The target is a bacterial Pleckstrin homology domain-containing protein.

Target sequence: MNGEQIEHAYRLVRDAVLFTNRRPILIDKQGLFGKKVEYLSIPYKSVVRFSVESAGHFDLEAELKLWTSGMSNPIQKTFGKAVNIYEVQGLLAEYMGR

Starting binder sequence: SVAIITFDLDGLKPKVKGNVLVVDIADLPKEAREILADLDDDDVEVGEVDEDDVVVVPVVYEDENDNYLVILIAEYDPDEGTVRLRISVVIFN

The predicted pose of the binder on its target:
């Protein structure tokens, strides 16, 4: 069995989202102190649904929401226009279907 | 654009530092040491120790200038007492 490795990464305004073959890793730089970074790790099997919402005409920003098992409130990440949110959606759907 | 460079290092001998499992940076090959040269520490976290159990978790570092992330993902071999460490450098441009 292959080990875990980083396959994709996206820079947000203050955050980052990494995709491994096993889980997204959601980095929240607002909680940073020093060089070590706080992050949220969610196994793909714990994601029950997700949504993508465009923030207006010409897709200047887009919002991803992830709902996880046992939590009523989604995790929310806003992607700037430099990120192809439909690529992110496709990756997430692919990983969840494995 | 984003570039991801991964170094896959096997057979590393970790040590316990409090409740944390670490690998000395000096034990890493030259390329990995150069990537980690900006860290303040002599070692890097690769997991946690809970009583007799080792729990490996990803550890994330950011460079001082916010140019890249360094992600450490470890696998612990309890039979050999060694760690396989994947060091991924994520460069944002």
């Amino acid at each position: 069995m292959n080990g875990e490795q980083i396959e994709h990464a996206y820079r947000l305004v203050r955050d980052a989202v990494l995709f491994t073959n096993r889980r997204p890793i959601l980095i929240d730089k607002q909680g940073l102190f020093g060089k070590k970074v706080e992050y949220l790790s969610i196994p793909y099997k714990s994601v029950v649904r997700f949504s993508v919402e465009s923030a207006g005409h010409f897709d200047l920003e887009a919002e991803l929401k992830l709902w996880t098992s046992g939590m009523s409130n989604p995790i929310q990440k806003t992607f700037g226009k430099a990120v192809n949110i439909y690529e992110v959606q496709g990756l997430l759907a692919e990983y969840m279907g494995r | 654009s984003v570039a991801i460079i991964t170094f896959d290092l096997d057979g590393l001998k970790p040590k316990v530092k409090g409740n944390v499992l670490v690998v000395d940076i000096a034990d890493l090959p030259k390329e990995a040491r150069e990537i980690l040269a900006d860290l303040d520490d002599d070692d890097v976290e690769v997991g946690e120790v809970d009583e007799d159990d080792v729990v490996v978790v990803p550890v994330v570092y950011e460079d001082e200038n916010d140019n890249y992330l360094v992600i450490l993902i470890a696998e612990y071999d309890p039979d050999e007492g060694t760690v396989r460490l994947r060091i991924s450098v994520v460069i944002f441009n």

All structures and outcomes here are computed predictions, and none has been tested experimentally.

## Candidate 1

Binder strand residues Val60 and Glu62 form backbone hydrogen bonds with target Val37 and Lys35, respectively. Val60 also packs against target Val37 and Tyr39, while Glu62 salt-bridges target Lys29. What follows from Val60 to Ile and Glu62 to Ala?

Prediction: The modelled interface improves, making this the working design. Both backbone bonds survive, and Ile60 additionally reaches target Ile27. Fuller hydrophobic packing may outweigh the lost salt bridge, though neither substitution is tested alone.

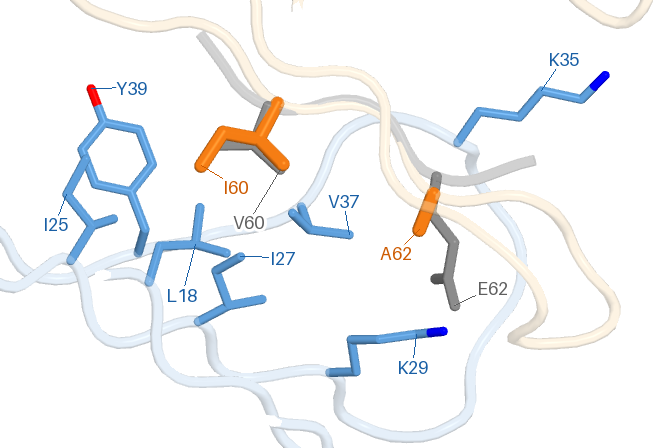
Val60 to Ile and Glu62 to Ala near target Ile27, Lys29, Val37 and Tyr39, with old side chains gray, new ones orange and target residues blue. The close-ups each come from a single predicted structure, whose polar contacts are dashed; the text counts only contacts that most of the models share.

## Candidate 2

Binder loop residue Glu64 now only grazes target Lys35. What does Glu64 to Tyr do?

Prediction: The modelled interface deteriorates sharply. Tyr64 finds no steady partner, and other binder contacts with target Lys35 and Lys36 disappear. The ring may unsettle this lysine-rich edge.

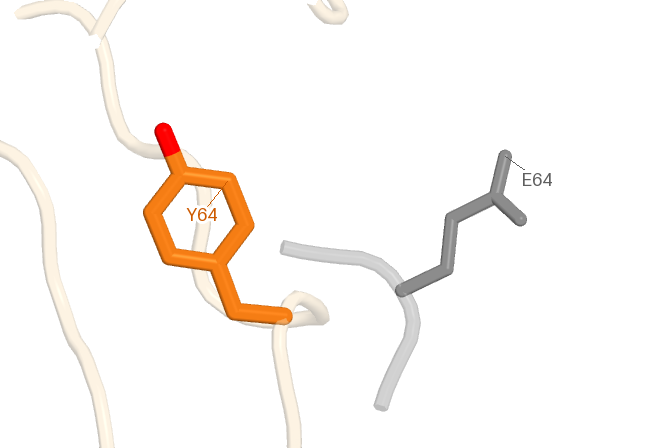
Glu64 to Tyr, with the old binder overlaid on the new pose and no target residue near enough to draw.

## Candidate 3

Binder strand residue Ser88 rests against target Ile6. How does Ser88 to Asn fare?

Prediction: The modelled interface improves, and Asn88 joins the working design. It still touches Ile6, but the binder shifts, gaining hydrogen bonds from its Thr6 to target Gln5 and its Asp63 backbone to target Lys29. The benefit may come from this repositioning.

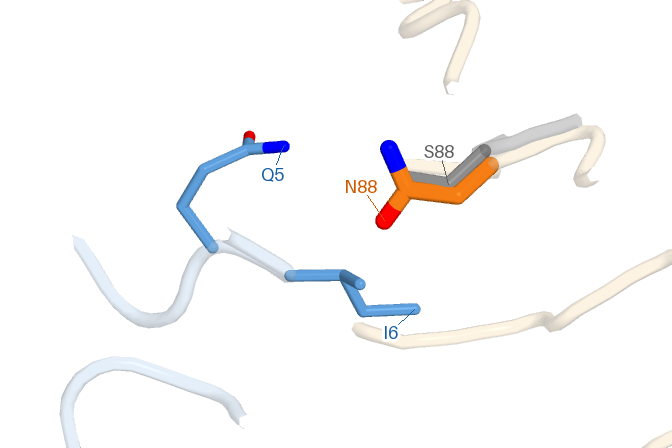
Ser88 to Asn beside target Gln5 and Ile6.

## Candidate 4

Binder strand residue Ile73 packs against target Met1 and Gly3. What about Ile73 to Thr?

Prediction: The modelled interface deteriorates greatly. Thr73 merely brushes target Glu4, and the binder moves, losing the bonds to target Gln5 and Lys29. Threonine may be too short to hold the target's N-terminus.

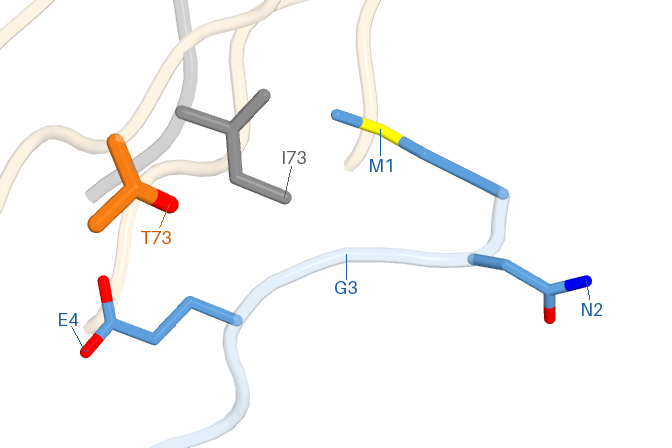
Ile73 to Thr near target Met1, Gly3 and Glu4.

## Candidate 5

Binder loop residue Leu39 has no steady contact, whereas strand residue Phe92 lies against target Ala9, Tyr10 and Arg11. What comes of Leu39 to Phe with Phe92 to Leu?

Prediction: A large deterioration of the modelled interface follows. The pose shifts, Phe39 meets target Lys35, and Leu92 retains only Arg11. Losing the broad ring at 92 is a plausible cause.

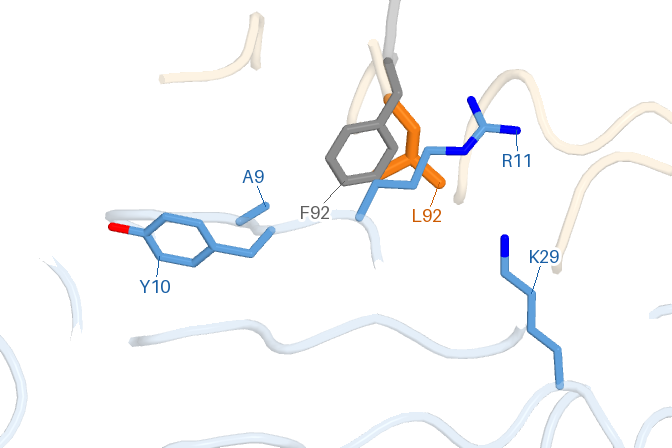
Phe92 to Leu beside target Ala9, Tyr10 and Arg11.

## Candidate 6

Binder helix residue Ala37 makes no lasting contact; Ala62 touches target Lys29 and bonds to the Lys35 backbone. How do Ala37 to Met and Ala62 to Gly fare?

Prediction: The modelled interface deteriorates severely. Met37 gains nothing, Gly62 keeps only the backbone bond, and the binder shifts. Flexible glycine may loosen the strand, although methionine could contribute.

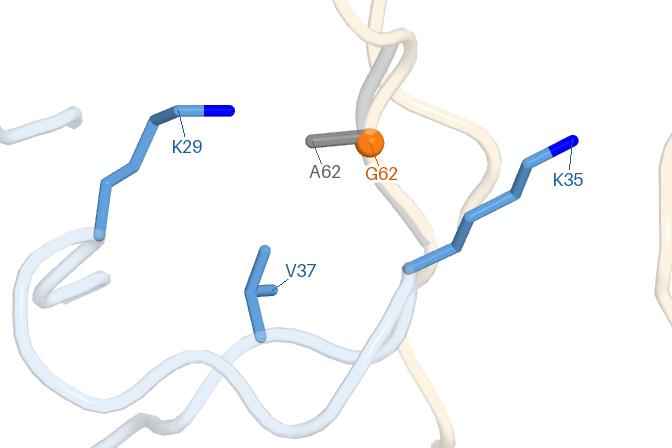
Ala62 to Gly near target Lys29, Lys35 and Val37.

## Candidate 7

Binder strand residues Ile4 and Val70 both pack against target Ile6, with Ile4 also touching target His8. What happens with Ile4 to Leu and Val70 to Ile?

Prediction: The modelled interface deteriorates. In a shifted pose, Leu4 scarcely reaches Ile6 and Ile70 has no steady partner. Shape seems to matter here, beyond hydrophobicity.

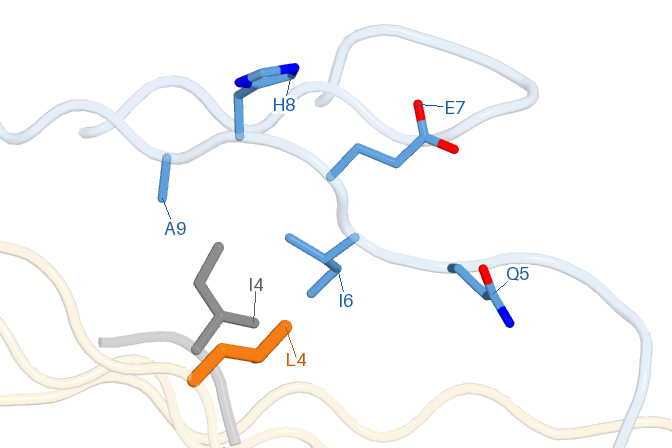
Ile4 to Leu near target Ile6 and His8.

## Candidate 8

Binder strand residue Leu72 covers target Glu4, Gln5 and Ile6, and Phe92 spans target Ala9 to Arg11. What do Leu72 to Tyr and Phe92 to Tyr bring?

Prediction: The modelled interface deteriorates markedly. Tyr72 loses Ile6, and Tyr92 touches only Arg11. Either larger, more polar side chain may fit poorly.

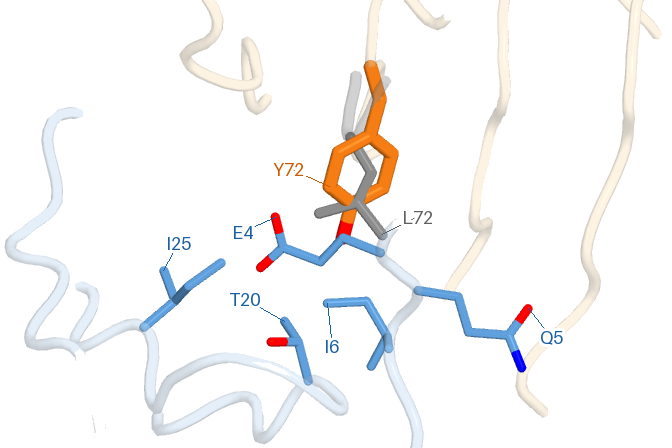
Leu72 to Tyr beside target Glu4, Gln5 and Ile6.

## Candidate 9

Binder Ile60 sits against target Ile27, Val37 and Tyr39, while strand residue Leu85 grazes target Met1. What follows Ile60 to Glu and Leu85 to Ser?

Prediction: The modelled interface deteriorates so far that no reliable pose emerges. Burying a charge in a hydrophobic patch is probably costly, and Ser85 might also weaken the binder's fold.

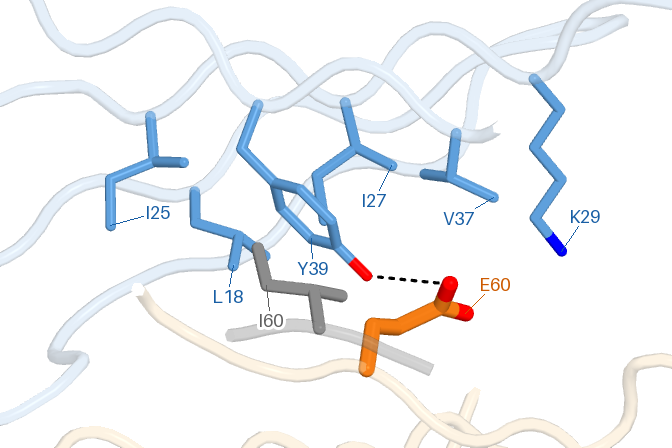
Ile60 to Glu near target Ile27, Val37 and Tyr39.

## Candidate 10

Binder Val70 contacts target Ile6. What is the effect of Val70 to Phe?

Prediction: The modelled interface deteriorates. Phe70 holds no steady contact, and the binder shifts. Like isoleucine earlier, it may be too large here.

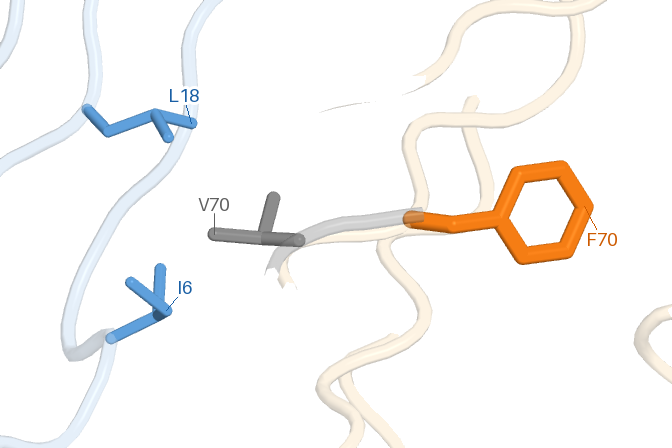
Val70 to Phe near target Ile6 and Leu18.

## Candidate 11

Binder strand residue Arg86 hydrogen-bonds to target Gln5 and the backbones of Met1 and Glu4; Phe92 covers target Ala9 to Arg11. How do Arg86 to Ile and Phe92 to Asp fare?

Prediction: The modelled interface deteriorates drastically, leaving no trustworthy pose. Isoleucine's side chain cannot hydrogen-bond and aspartate lacks the ring's packing surface, so either could be responsible.

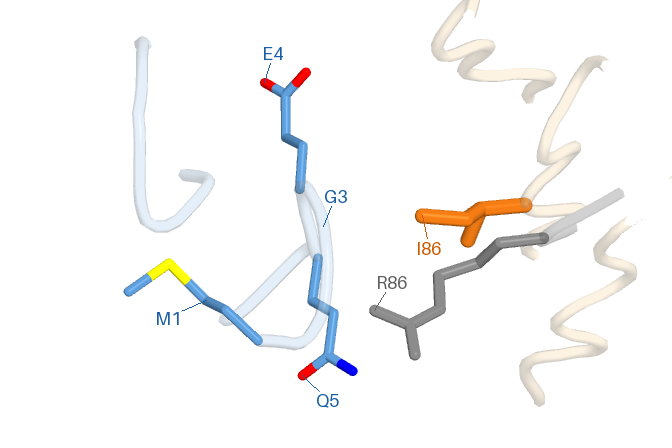
Arg86 to Ile near target Met1, Glu4 and Gln5.

## Candidate 12

Binder loop residue Val59 leans on target Lys36, and Ile60 meets target Ile27, Val37 and Tyr39. What about Val59 to Gln with Ile60 to Tyr?

Prediction: The modelled interface deteriorates heavily. Gln59 loses Lys36, while Tyr60 packs against target Ile25 and Tyr39 and forfeits the backbone bond to Val37. The ring may pry the paired strands apart.

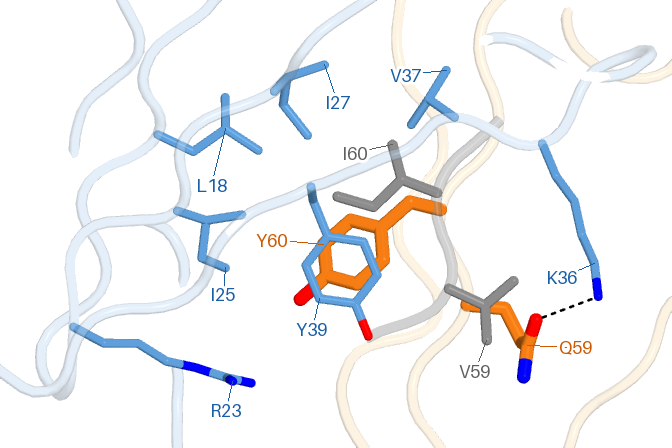
Val59 to Gln and Ile60 to Tyr near target Ile25, Lys36, Val37 and Tyr39.

## Candidate 13

Binder Val59 touches target Lys36, and Ile73 touches target Met1 and Gly3. What results from Val59 to Pro and Ile73 to Glu?

Prediction: The modelled interface improves, and both substitutions enter the working design. Pro59 keeps Lys36. Glu73 bonds to the target Glu4 backbone and salt-bridges target Arg22, while binder Asn88 gains bonds to target Gln5 and Ile6. Glutamate offers reach and charge that threonine lacked, and proline may stiffen the loop, but their shares are unresolved.

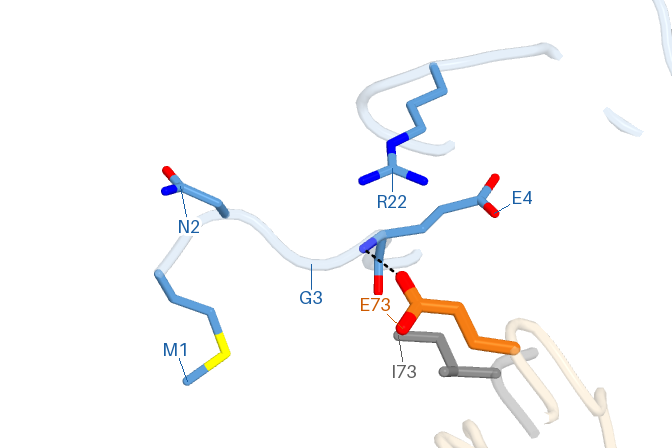
Ile73 to Glu near target Glu4 and Arg22.

## Candidate 14

Binder Ala62 bonds to the target Lys35 backbone, and Glu64 now brushes target Lys29. What do Ala62 to Val and Glu64 to Gln do?

Prediction: The modelled interface is essentially unchanged, so the working design stays. Val62 keeps the bond and touches target Val37; Gln64 has no steady contact. Valine suits strands, which may explain its tolerance.

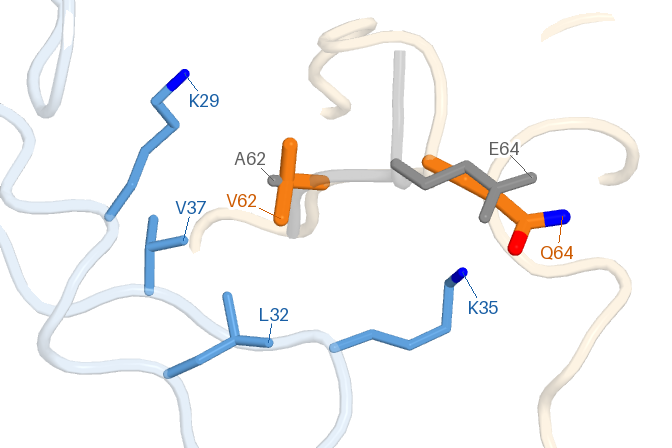
Ala62 to Val and Glu64 to Gln near target Lys29, Lys35 and Val37.

## Candidate 15

Binder Arg86 now packs against target Gly3 and bonds to the Glu4 backbone. How does Arg86 to His fare?

Prediction: The modelled interface holds level, and Arg86 stays. His86 preserves the Glu4 bond, suggesting that hydrogen bonding matters more here than charge.

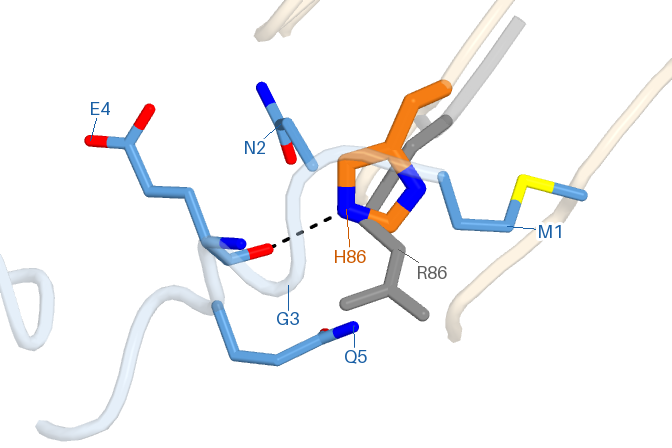
Arg86 to His near target Gly3 and Glu4.

## Candidate 16

Binder Ala62 pairs with target Lys35, and Leu72 covers target Glu4 to Ile6. What comes of Ala62 to Gly with Leu72 to Lys?

Prediction: The modelled interface deteriorates. Gly62 keeps its bond. Lys72 trades packing for bonds to Glu4 and Gln5, while binder Glu73 and Arg86 lose theirs to Glu4. Lysine may compete with its neighbors, though glycine is again suspect.

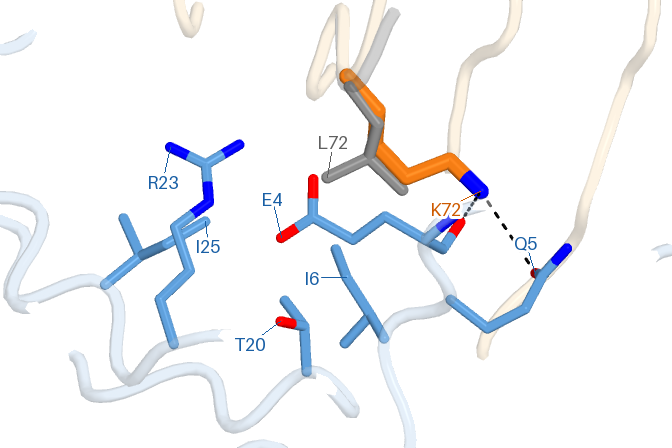
Leu72 to Lys beside target Glu4, Gln5 and Ile6.

## Candidate 17

Binder Leu39 now lightly touches target Gly34. What does Leu39 to Phe do alone?

Prediction: The modelled interface stays about the same, and Leu39 is retained. Phe39 packs against target Lys35 without evident benefit. This points to Leu92 as candidate 5's likelier problem, although the working design has since changed.

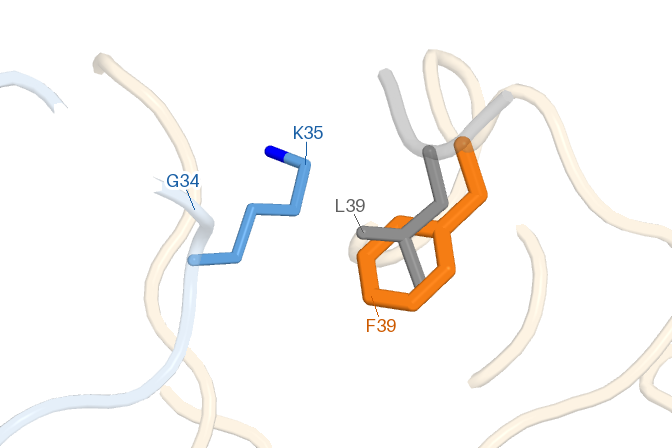
Leu39 to Phe beside target Gly34 and Lys35.

## Candidate 18

Binder Arg86 contacts target Gly3 and Glu4, while Asn88 bonds to target Gln5 and the Ile6 backbone. What follows Arg86 to Lys and Asn88 to Ser?

Prediction: The modelled interface shows no real change, and neither substitution is kept. Lys86 only skims the target, and Ser88 retains just the Ile6 packing. The contacts do not explain why losing these bonds costs so little, given asparagine's earlier benefit.

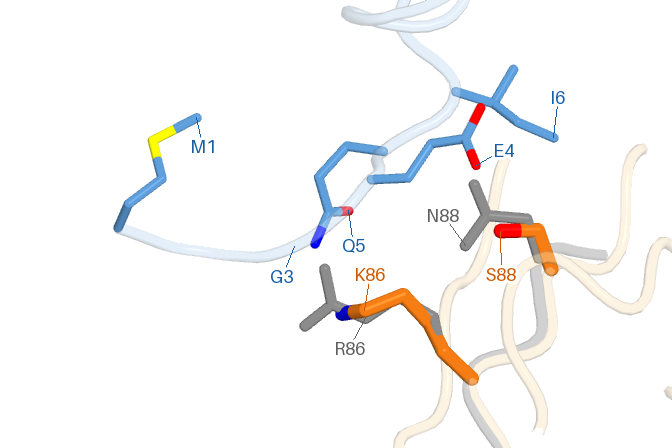
Arg86 to Lys and Asn88 to Ser near target Gly3, Glu4, Gln5 and Ile6.

## Candidate 19

Binder Ala62 bonds to the target Lys35 backbone, and Leu72 rests on target Glu4 to Ile6. How do Ala62 to Asn and Leu72 to His fare?

Prediction: The modelled interface deteriorates. His72 keeps the packing and adds a bond to Glu4, but Asn62 exchanges its backbone bond for one to target Tyr39. Binder Glu45 also loses its salt bridge to target Lys36. Disturbed strand pairing is a plausible cause.

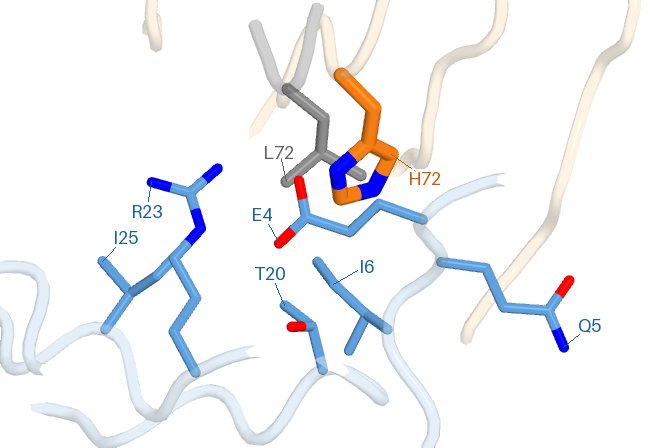
Leu72 to His near target Glu4, Gln5 and Ile6.

## What the predictions favor

Candidate 13 is the best design, carrying Pro59, Ile60, Ala62, Glu73 and Asn88. Its modelled interface is confidently predicted and greatly improved over the start.

Final binder sequence: SVAIITFDLDGLKPKVKGNVLVVDIADLPKEAREILADLDDDDVEVGEVDEDDVVVVPPIYADENDNYLVILEAEYDPDEGTVRLRINVVIFN

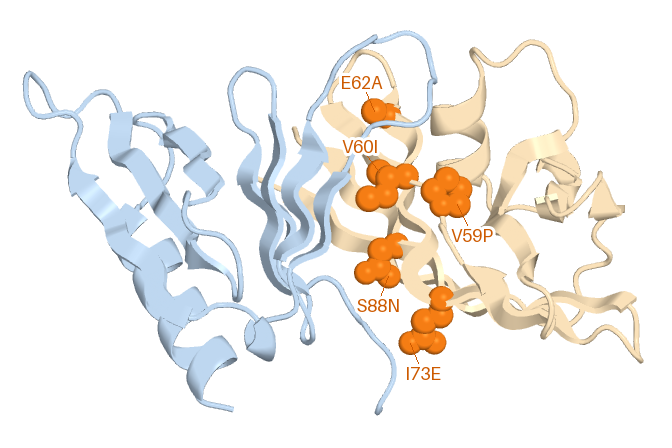
The final complex, with the target pale blue, the binder pale orange and side chains that differ from the start as orange spheres.

The predictions favor a binder strand paired with the backbone of target Lys35 and Val37. Binder position 60 suits isoleucine, packed against target Ile27, Val37 and Tyr39, and 62 suits alanine or valine. Proline at 59 fits beside target Lys36.

Around target Ile6, they favor closely fitting hydrophobic residues: binder Ile4, Val70 and Leu72. Toward the target's N-terminus, polar groups suit the binder, with Glu73 reaching target Glu4 and Arg22, arginine or histidine at 86, and asparagine at 88, although lysine at 86 with serine at 88 is tolerated. Binder Phe92 covers target Ala9 to Arg11, and every candidate replacing it fares much worse.

The predictions disfavor glutamate or tyrosine at binder position 60, glycine or asparagine at 62, tyrosine at 64, extra bulk at 70, more polar replacements at 72 and threonine at 73. The warnings for 60, 62 and 72 are less certain because they rest on paired substitutions.